Client: The target is a HicB-like antitoxin of toxin-antitoxin system domain-containing protein.

Target sequence: MERNYTAFIFKDEGGYTVSFPDLPGCISVASTLDGAYSKARDVLPAYLDVMRAENMNIPEPTPYENVVLSEENSENFVAKVLAPAKMPGQMVRTNITIDSYLLEAIDRISTNRSAFFNELAEQEVKRRTAV

Starting minibinder: SARERAMRQIEILAAKLAFRIPRLSEREVAEGLEELDRQAEAVIQANGGDPELRRSFRRMGRTLRREAREALRARQ

Folding the sequences together gives this model.
């Protein structure tokens, strides 16, 4: 499922800051304007995964036309952009059977089994469904 | 790049603090921001004290502090 969040880009100290009014704390920085645009698109998956991991409700996006720039921020304003985000799924408990030697090996290289399996599964699902 | 990974690490630390701010007292927010400064400095030092990382963190910090003040004000 995808949703579109609005980002503001500001100029600050010779670079750029990207922030999302609907996602407080979702802040990124870049040295170039092109970099700021890329960060607006690239930062959301990681931030949304953190919100899910912290068991937080992810706010609904405010419609683009209703997102208003505060007067405090208007002086350094550069751009208002839409950033699509693939929304993270809910964590579901399930049971699997796995070779004991594999599990031991995983434990030696990871501190979190669930994170390890989710990362691996995501990579393989992406690989198998890539066009 | 090492710089990009370091900055992403700092961004995630900042986000984790920001997500807690609605449930924190003003004193706890100030303490959290001080802890973030220490965490970011450790990341910067692990990357050779990269001046661009310092500049980037200052940019982020100004926006984060403004957002924190807005969040505290909204609870009154």
């Amino acid at each position: 499922m995808e949703r579109n969040y609005t980002a503001f880009i500001f100029k600050d100290e010779g670079g750029y800051t990207v922030s999302f009014p609907d996602l407080p704390g979702c802040i990124s920085v870049a040295s170039t304007l092109d970099g700021a645009y890329s960060k607006a698109r690239d930062v959301l998956p990681a931030y949304l995964d953190v919100m899910r991991a912290e068991n937080m409700n992810i706010p609904e996006p405010t419609p683009y036309e209703n997102v208003v720039l505060s007067e405090e921020n208007s002086e350094n304003f550069v751009a208002k952009v839409l950033a699509p985000a693939k929304m993270p799924g809910q964590m579901v408990r399930t049971n699997i059977t796995i070779d004991s030697y594999l599990l031991e090996a995983i434990d030696r290289i990871s501190t979190n089994r669930s994170a390890f399996f989710n990362e691996l599964a995501e990579q393989e699902v992406k690989r198998r469904t890539a066009v | 790049s090492a710089r990009e990974r370091a900055m992403r690490q700092i961004e995630i630390l900042a986000a984790k603090l920001a997500f807690r701010i609605p449930r924190l007292s003003e004193r706890e927010v100030a303490e959290g921001l001080e802890e973030l400064d220490r965490q970011a400095e450790a990341v910067i030092q692990a990357n050779g004290g990269d001046p661009e990382l310092r500049r980037s963190f200052r940019r982020m910090g100004r926006t984060l502090r403004r957002e924190a003040r807005e969040a505290l004000r909204a609870r009154q």

Consultant: All structures and binding effects discussed here are computed predictions rather than measurements.

Client: What does R58H do in the binder's third helix?

Consultant: Predicted binding is about the same. Arg58 forms a salt bridge with Glu13 in a target loop, whereas histidine makes no lasting contact. Binder Arg62 now leans against Glu13, which may make up for the loss. The starting design remains the parent, the best design so far and the basis for the next change.

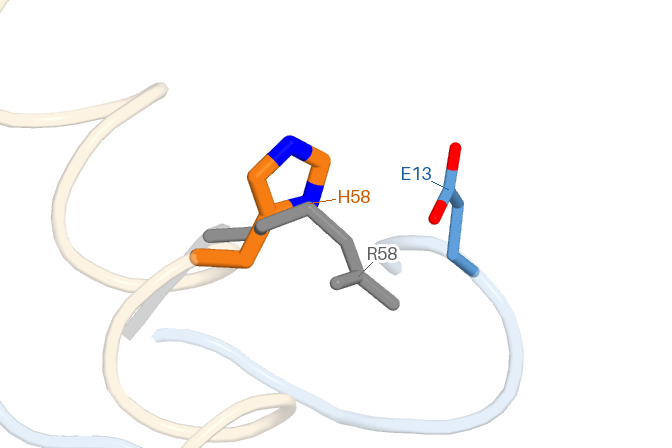
R58H near target Glu13, with the old side chain in gray, the new one in orange and target residues in blue. Here and below, any dashes link polar atoms that lie close in one sampled model; a bond that most other predictions lack is treated as absent in the text.

Client: And M60Y, in the same helix?

Consultant: Computed binding goes down, so Met60 stays. Tyrosine keeps methionine's contact with target Ile27 and also reaches Val29, but binder Glu11 loses its hydrogen bond to target Ser28, between them. The rigid ring may fit this strand less easily than flexible methionine.

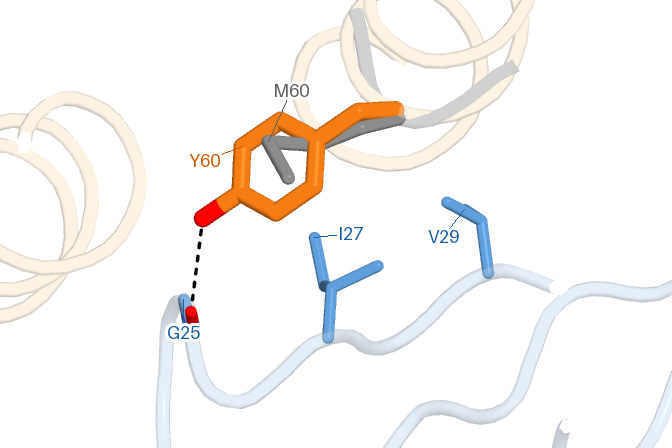
M60Y with target Gly25, Ile27 and Val29.

Client: How does S56T fare, one turn earlier?

Consultant: It is predicted to impair binding and is dropped. Serine only grazes target Val29, while threonine rests against it. Nearby, binder Arg59 rearranges its contacts and Arg58 loses its salt bridge to target Glu13. The added methyl group may crowd this spot.

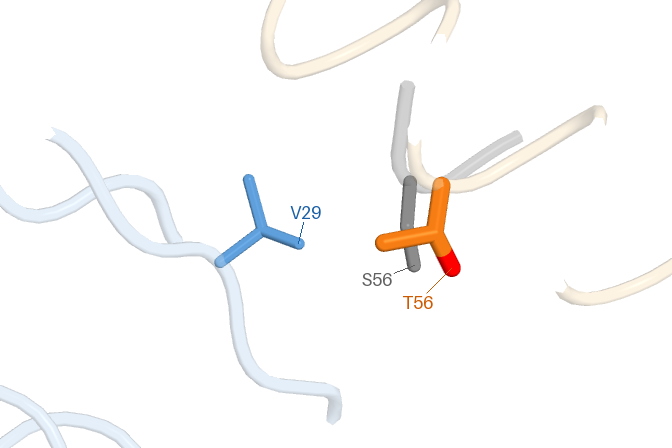
S56T beside target Val29.

Client: What about I12S, in the first helix?

Consultant: Predicted binding is weaker, and the parent keeps Ile12. Isoleucine lies against Val50 on a target helix, and serine has no stable contact. A small polar side chain probably leaves that hydrophobic surface uncovered, even though binder Ala18 picks up a contact with target Pro24.

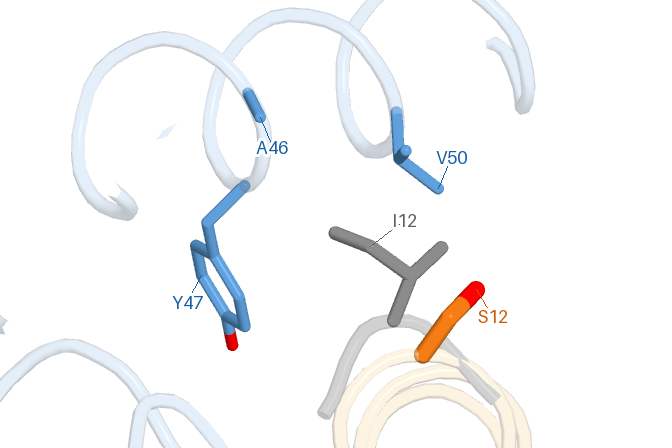
I12S with target Ala46, Tyr47 and Val50.

Client: What happens with R8K, also in the first helix?

Consultant: Computed binding hardly moves, so the parent stands. Arg8 just brushes target Asp42 and Ala46, and lysine keeps the charge without a persistent contact. Binder Arg59 also loses a hydrogen bond to the backbone of target Asp12, at no evident cost.

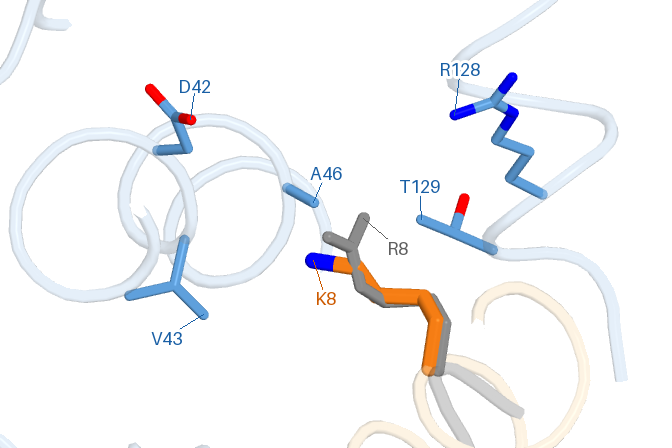
R8K with target Asp42, Val43, Ala46, Arg128 and Thr129.

Client: And E11P?

Consultant: The predicted effect is negative, and Glu11 stays. Its hydrogen bond to target Ser28 gives way to faint contacts with Gly25 and Ile27, and binder Glu67 slips off target Ile27. Proline also lacks a backbone amide hydrogen, so it may distort the first helix.

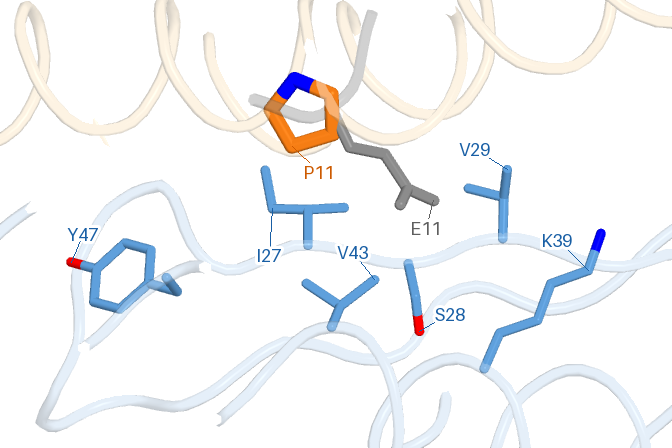
E11P among target Ile27, Ser28, Val29, Lys39, Val43 and Tyr47.

Client: How does E11H compare with the parent?

Consultant: Predicted binding is far weaker, so it is set aside. Histidine sits against target Ser28 and Val43 but does not reproduce glutamate's hydrogen bond to Ser28. Losing that bond and the negative charge near target Lys39, while fitting in a ring, plausibly explains the drop.

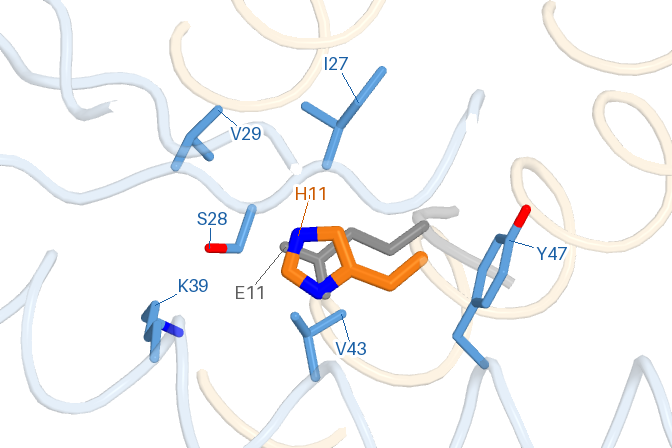
E11H among target Ile27, Ser28, Val29, Lys39, Val43 and Tyr47.

Client: Back in the third helix, what does R66A do?

Consultant: The predicted effect is neutral, and the parent is unchanged. Arg66 lies against target Asn73 and hydrogen-bonds to it, while alanine only skims Glu72. The arginine's contacts seem dispensable, perhaps because water can satisfy the same polar groups.

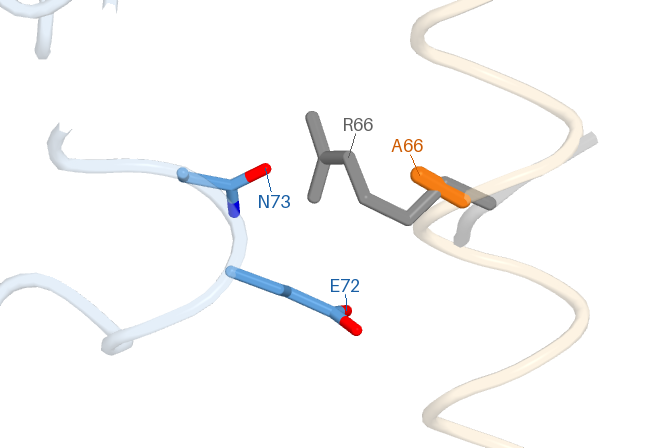
R66A near target Glu72 and Asn73.

Client: And K16R, in the first helix?

Consultant: Expected affinity stays about level, so Lys16 remains. Both side chains touch target Val50, and arginine adds a salt bridge to Glu54. Pairing charges means stripping some water from them, which may cancel the benefit here.

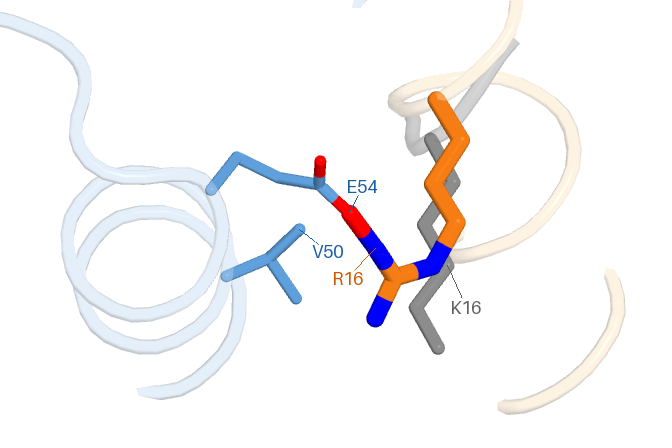
K16R with target Val50 and Glu54.

Client: What does E67W do in the third helix?

Consultant: It leaves computed binding much as it was and is not kept. Glu67 hydrogen-bonds to the backbone of target Gly25 and touches Ile27. Tryptophan rests on target Pro24 instead, and binder Arg66 loses its close fit with target Asn73. This looks like an even trade.

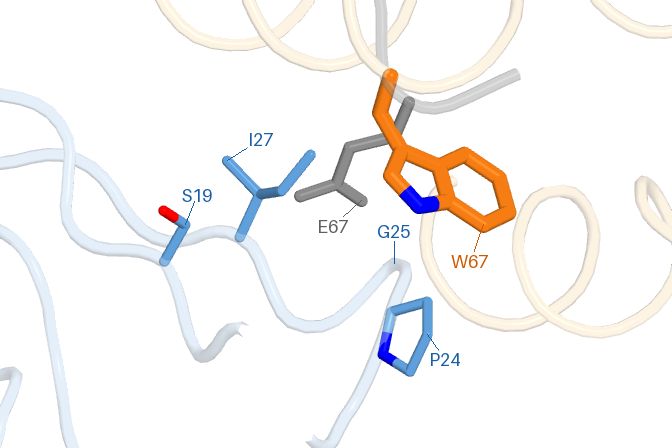
E67W with target Ser19, Pro24, Gly25 and Ile27.

Client: What about the charge reversal R55D, earlier in that helix?

Consultant: It is predicted to improve binding, and this variant becomes the parent. Arg55 scarcely reaches target Glu13 and aspartate has no steady partner, so the effect appears indirect. Binder Arg59 trades its hydrogen bond to the backbone of target Asp12 for a salt bridge with that residue, moves from Gly15 to Gly14, and bonds to the backbone of Tyr16. Binder Arg62 loses its own bridge to Asp12. Asp55, a helical turn from Arg59, may help orient it.

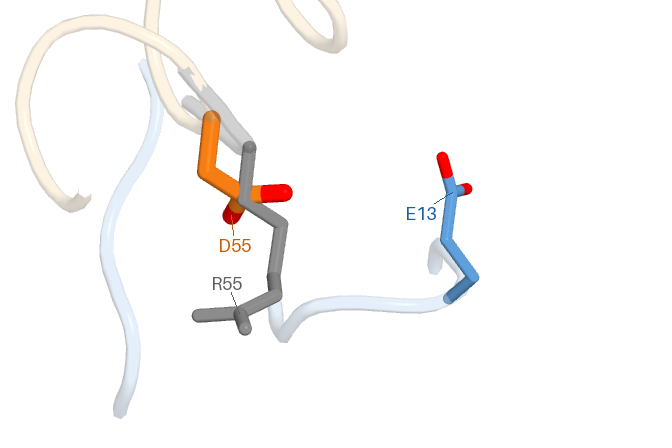
R55D near target Glu13.

Client: With Asp55 in place, how does S56L do?

Consultant: It is expected to reduce affinity, so Ser56 stays. Leucine presses on target Val29, which serine only grazes, and binder Arg8 reaches target Val43, but binder Glu11 loses its bond to target Ser28. Threonine and leucine both add contact and both fare worse, suggesting there is little room here.

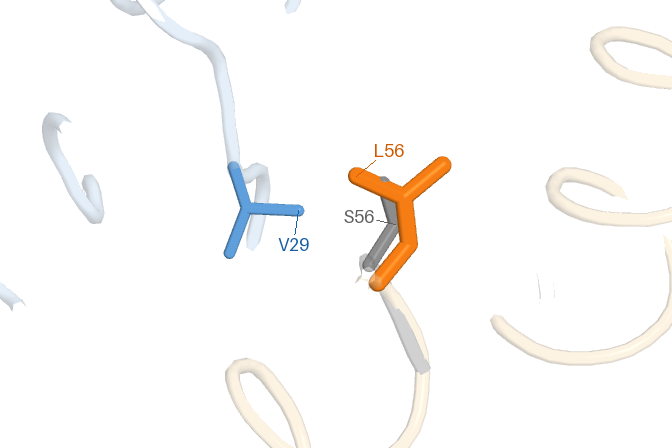
S56L beside target Val29.

Client: And E11H on this parent?

Consultant: Computed binding again goes down sharply, and the change is rejected. This time histidine hydrogen-bonds to the backbone of target Ile27 and touches Val43. That bond apparently cannot stand in for glutamate's bond to target Ser28.

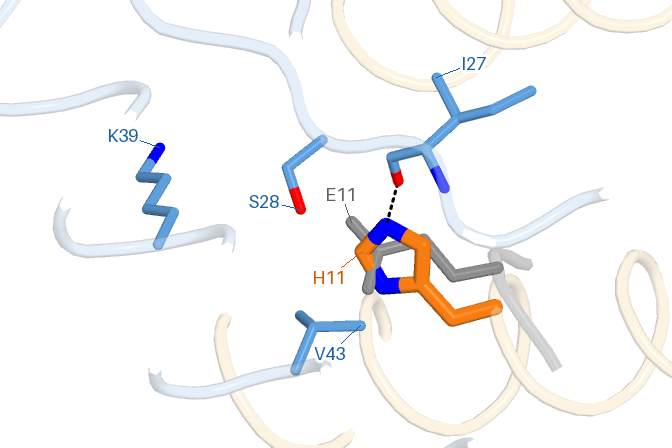
E11H with target Ile27, Ser28, Lys39 and Val43.

Client: What does E67Q do?

Consultant: Predicted binding is essentially unchanged, so Glu67 stays. Glutamine preserves both the hydrogen bond to the backbone of target Gly25 and the contact with Ile27. Together with the tryptophan variant, this suggests the position does not need a negative charge.

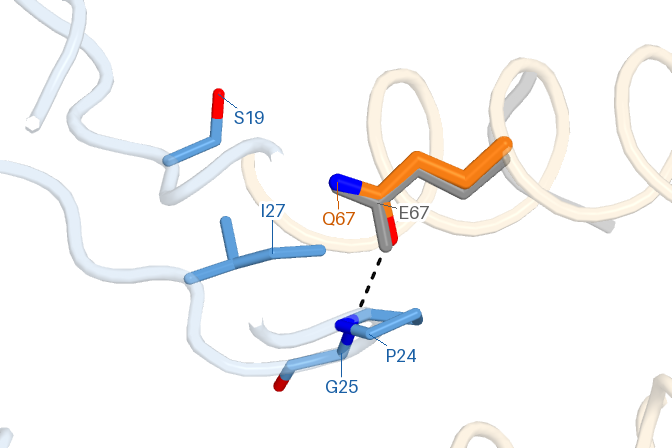
E67Q with target Ser19, Pro24, Gly25 and Ile27.

Client: How about E11L?

Consultant: This change is predicted to impair binding and is not carried forward. Leucine meets target Val43, but its side chain cannot hydrogen-bond to Ser28. Further along the helix, binder Phe19 loses contact with target Tyr47 and Val50, so Glu11 may also help seat the helix.

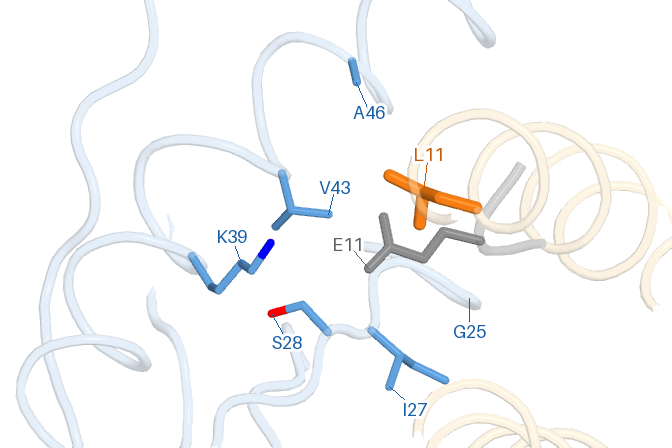
E11L with target Gly25, Ile27, Ser28, Lys39, Val43 and Ala46.

Client: And F19L, in the first helix?

Consultant: Computed binding goes up, making this variant the parent, with Asp55 retained. Leucine keeps phenylalanine's contacts with target Tyr47, Val50, Met51 and Met56, and drops the one with Glu54. Binder Glu11 gains contact with target Val43, and binder Ile12 shifts from target Val50 to Ala46. The smaller side chain may settle more comfortably into this hydrophobic patch.

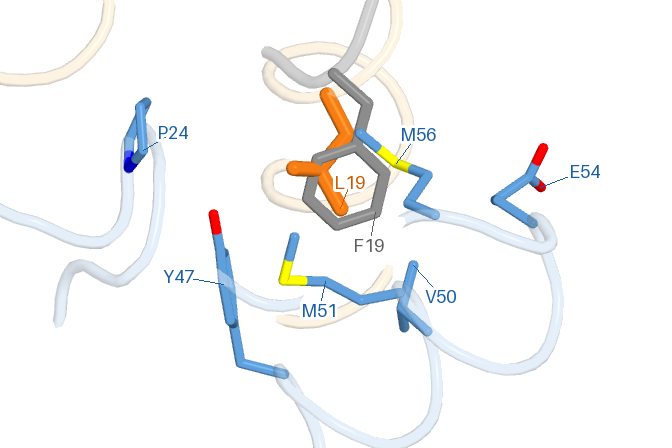
F19L with target Pro24, Tyr47, Val50, Met51, Glu54 and Met56.

Client: What about L19N at that same position?

Consultant: The predicted effect is negative, so Leu19 stays. Asparagine hydrogen-bonds to target Tyr47 and still touches Met56, but loses Val50 and Met51. A polar amide probably suits this greasy patch poorly, despite gains elsewhere such as a salt bridge from binder Lys16 to target Glu54.

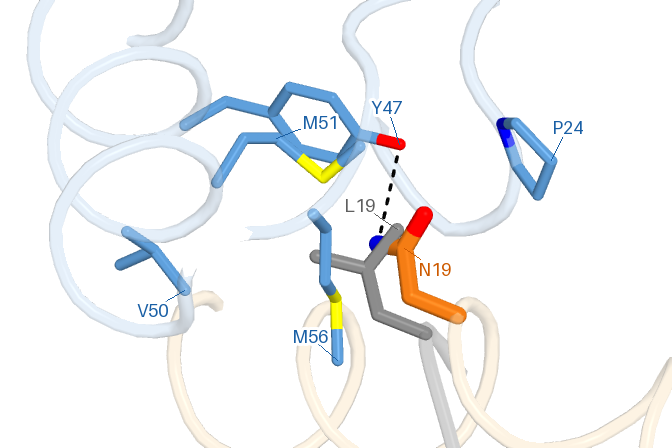
L19N with target Pro24, Tyr47, Val50, Met51 and Met56.

Client: What does A14I do in the first helix?

Consultant: It is expected to enhance affinity and is kept. Alanine has no regular contact, whereas isoleucine reaches target Gly25, where the absence of a side chain leaves the loop backbone accessible. Binder Glu11 gains a salt bridge to target Lys39, and binder Arg8 and Met60 meet target Ala46 and Ser28 respectively, while binder Ile12 leaves Ala46. Isoleucine may fill a gap and help its neighbors settle.

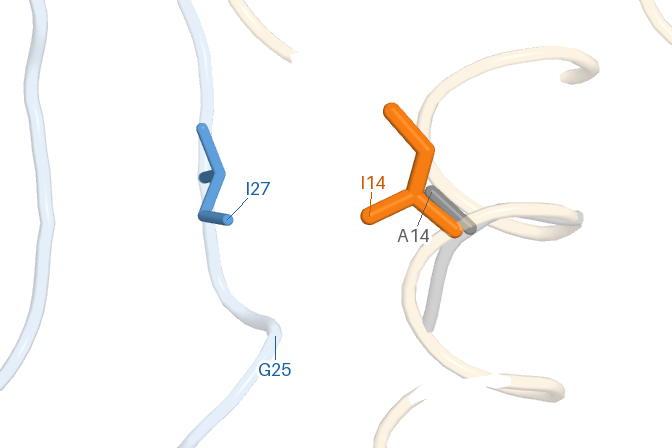
A14I with target Gly25 and Ile27.

Client: Which design is best overall?

Consultant: The variant carrying A14I, F19L and R55D. Its predicted binding is far stronger than the starting design's, and its interface is modelled with confidence, though whether it really binds is unknown.

Its sequence: SARERAMRQIEILIAKLALRIPRLSEREVAEGLEELDRQAEAVIQANGGDPELRDSFRRMGRTLRREAREALRARQ

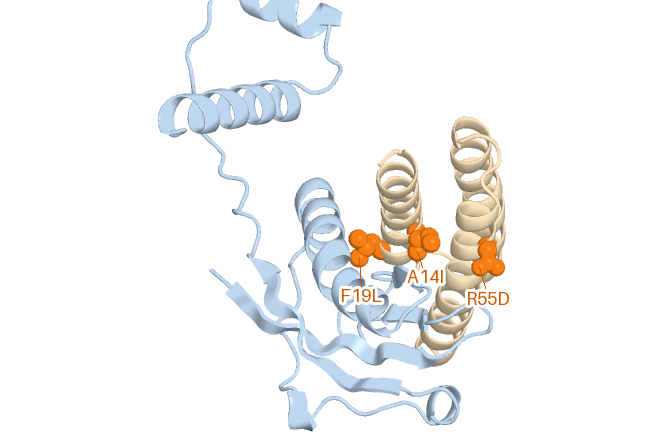
The whole final complex, with the target pale blue, the binder pale orange and the side chains that differ from the start as orange spheres.

Client: So what does this target want from a binder?

Consultant: On the binder's first helix, the predictions favor glutamate at 11, pairing with target Ser28 and Lys39. Around it they favor aliphatic side chains: Ile12 against target Val50, Ile14 over target Gly25, and Leu19 in the target patch of Tyr47, Val50, Met51 and Met56.

On the third helix, they favor flexible Met60 along target Ile27 to Val29, a small serine at 56, and aspartate at 55, which may steer binder Arg59 toward target Asp12. Binder Arg59, Arg62 and Thr63 also contact the target, but no variant tests them directly. Positions 8, 16, 58, 66 and 67 tolerate the changes tried.

The predictions disfavor proline, leucine and especially histidine at 11, small polar residues at 12 or 19, and extra bulk at 56 or 60. An added contact alone does not ensure stronger predicted binding, particularly when it costs binder Glu11 its hydrogen bond to target Ser28.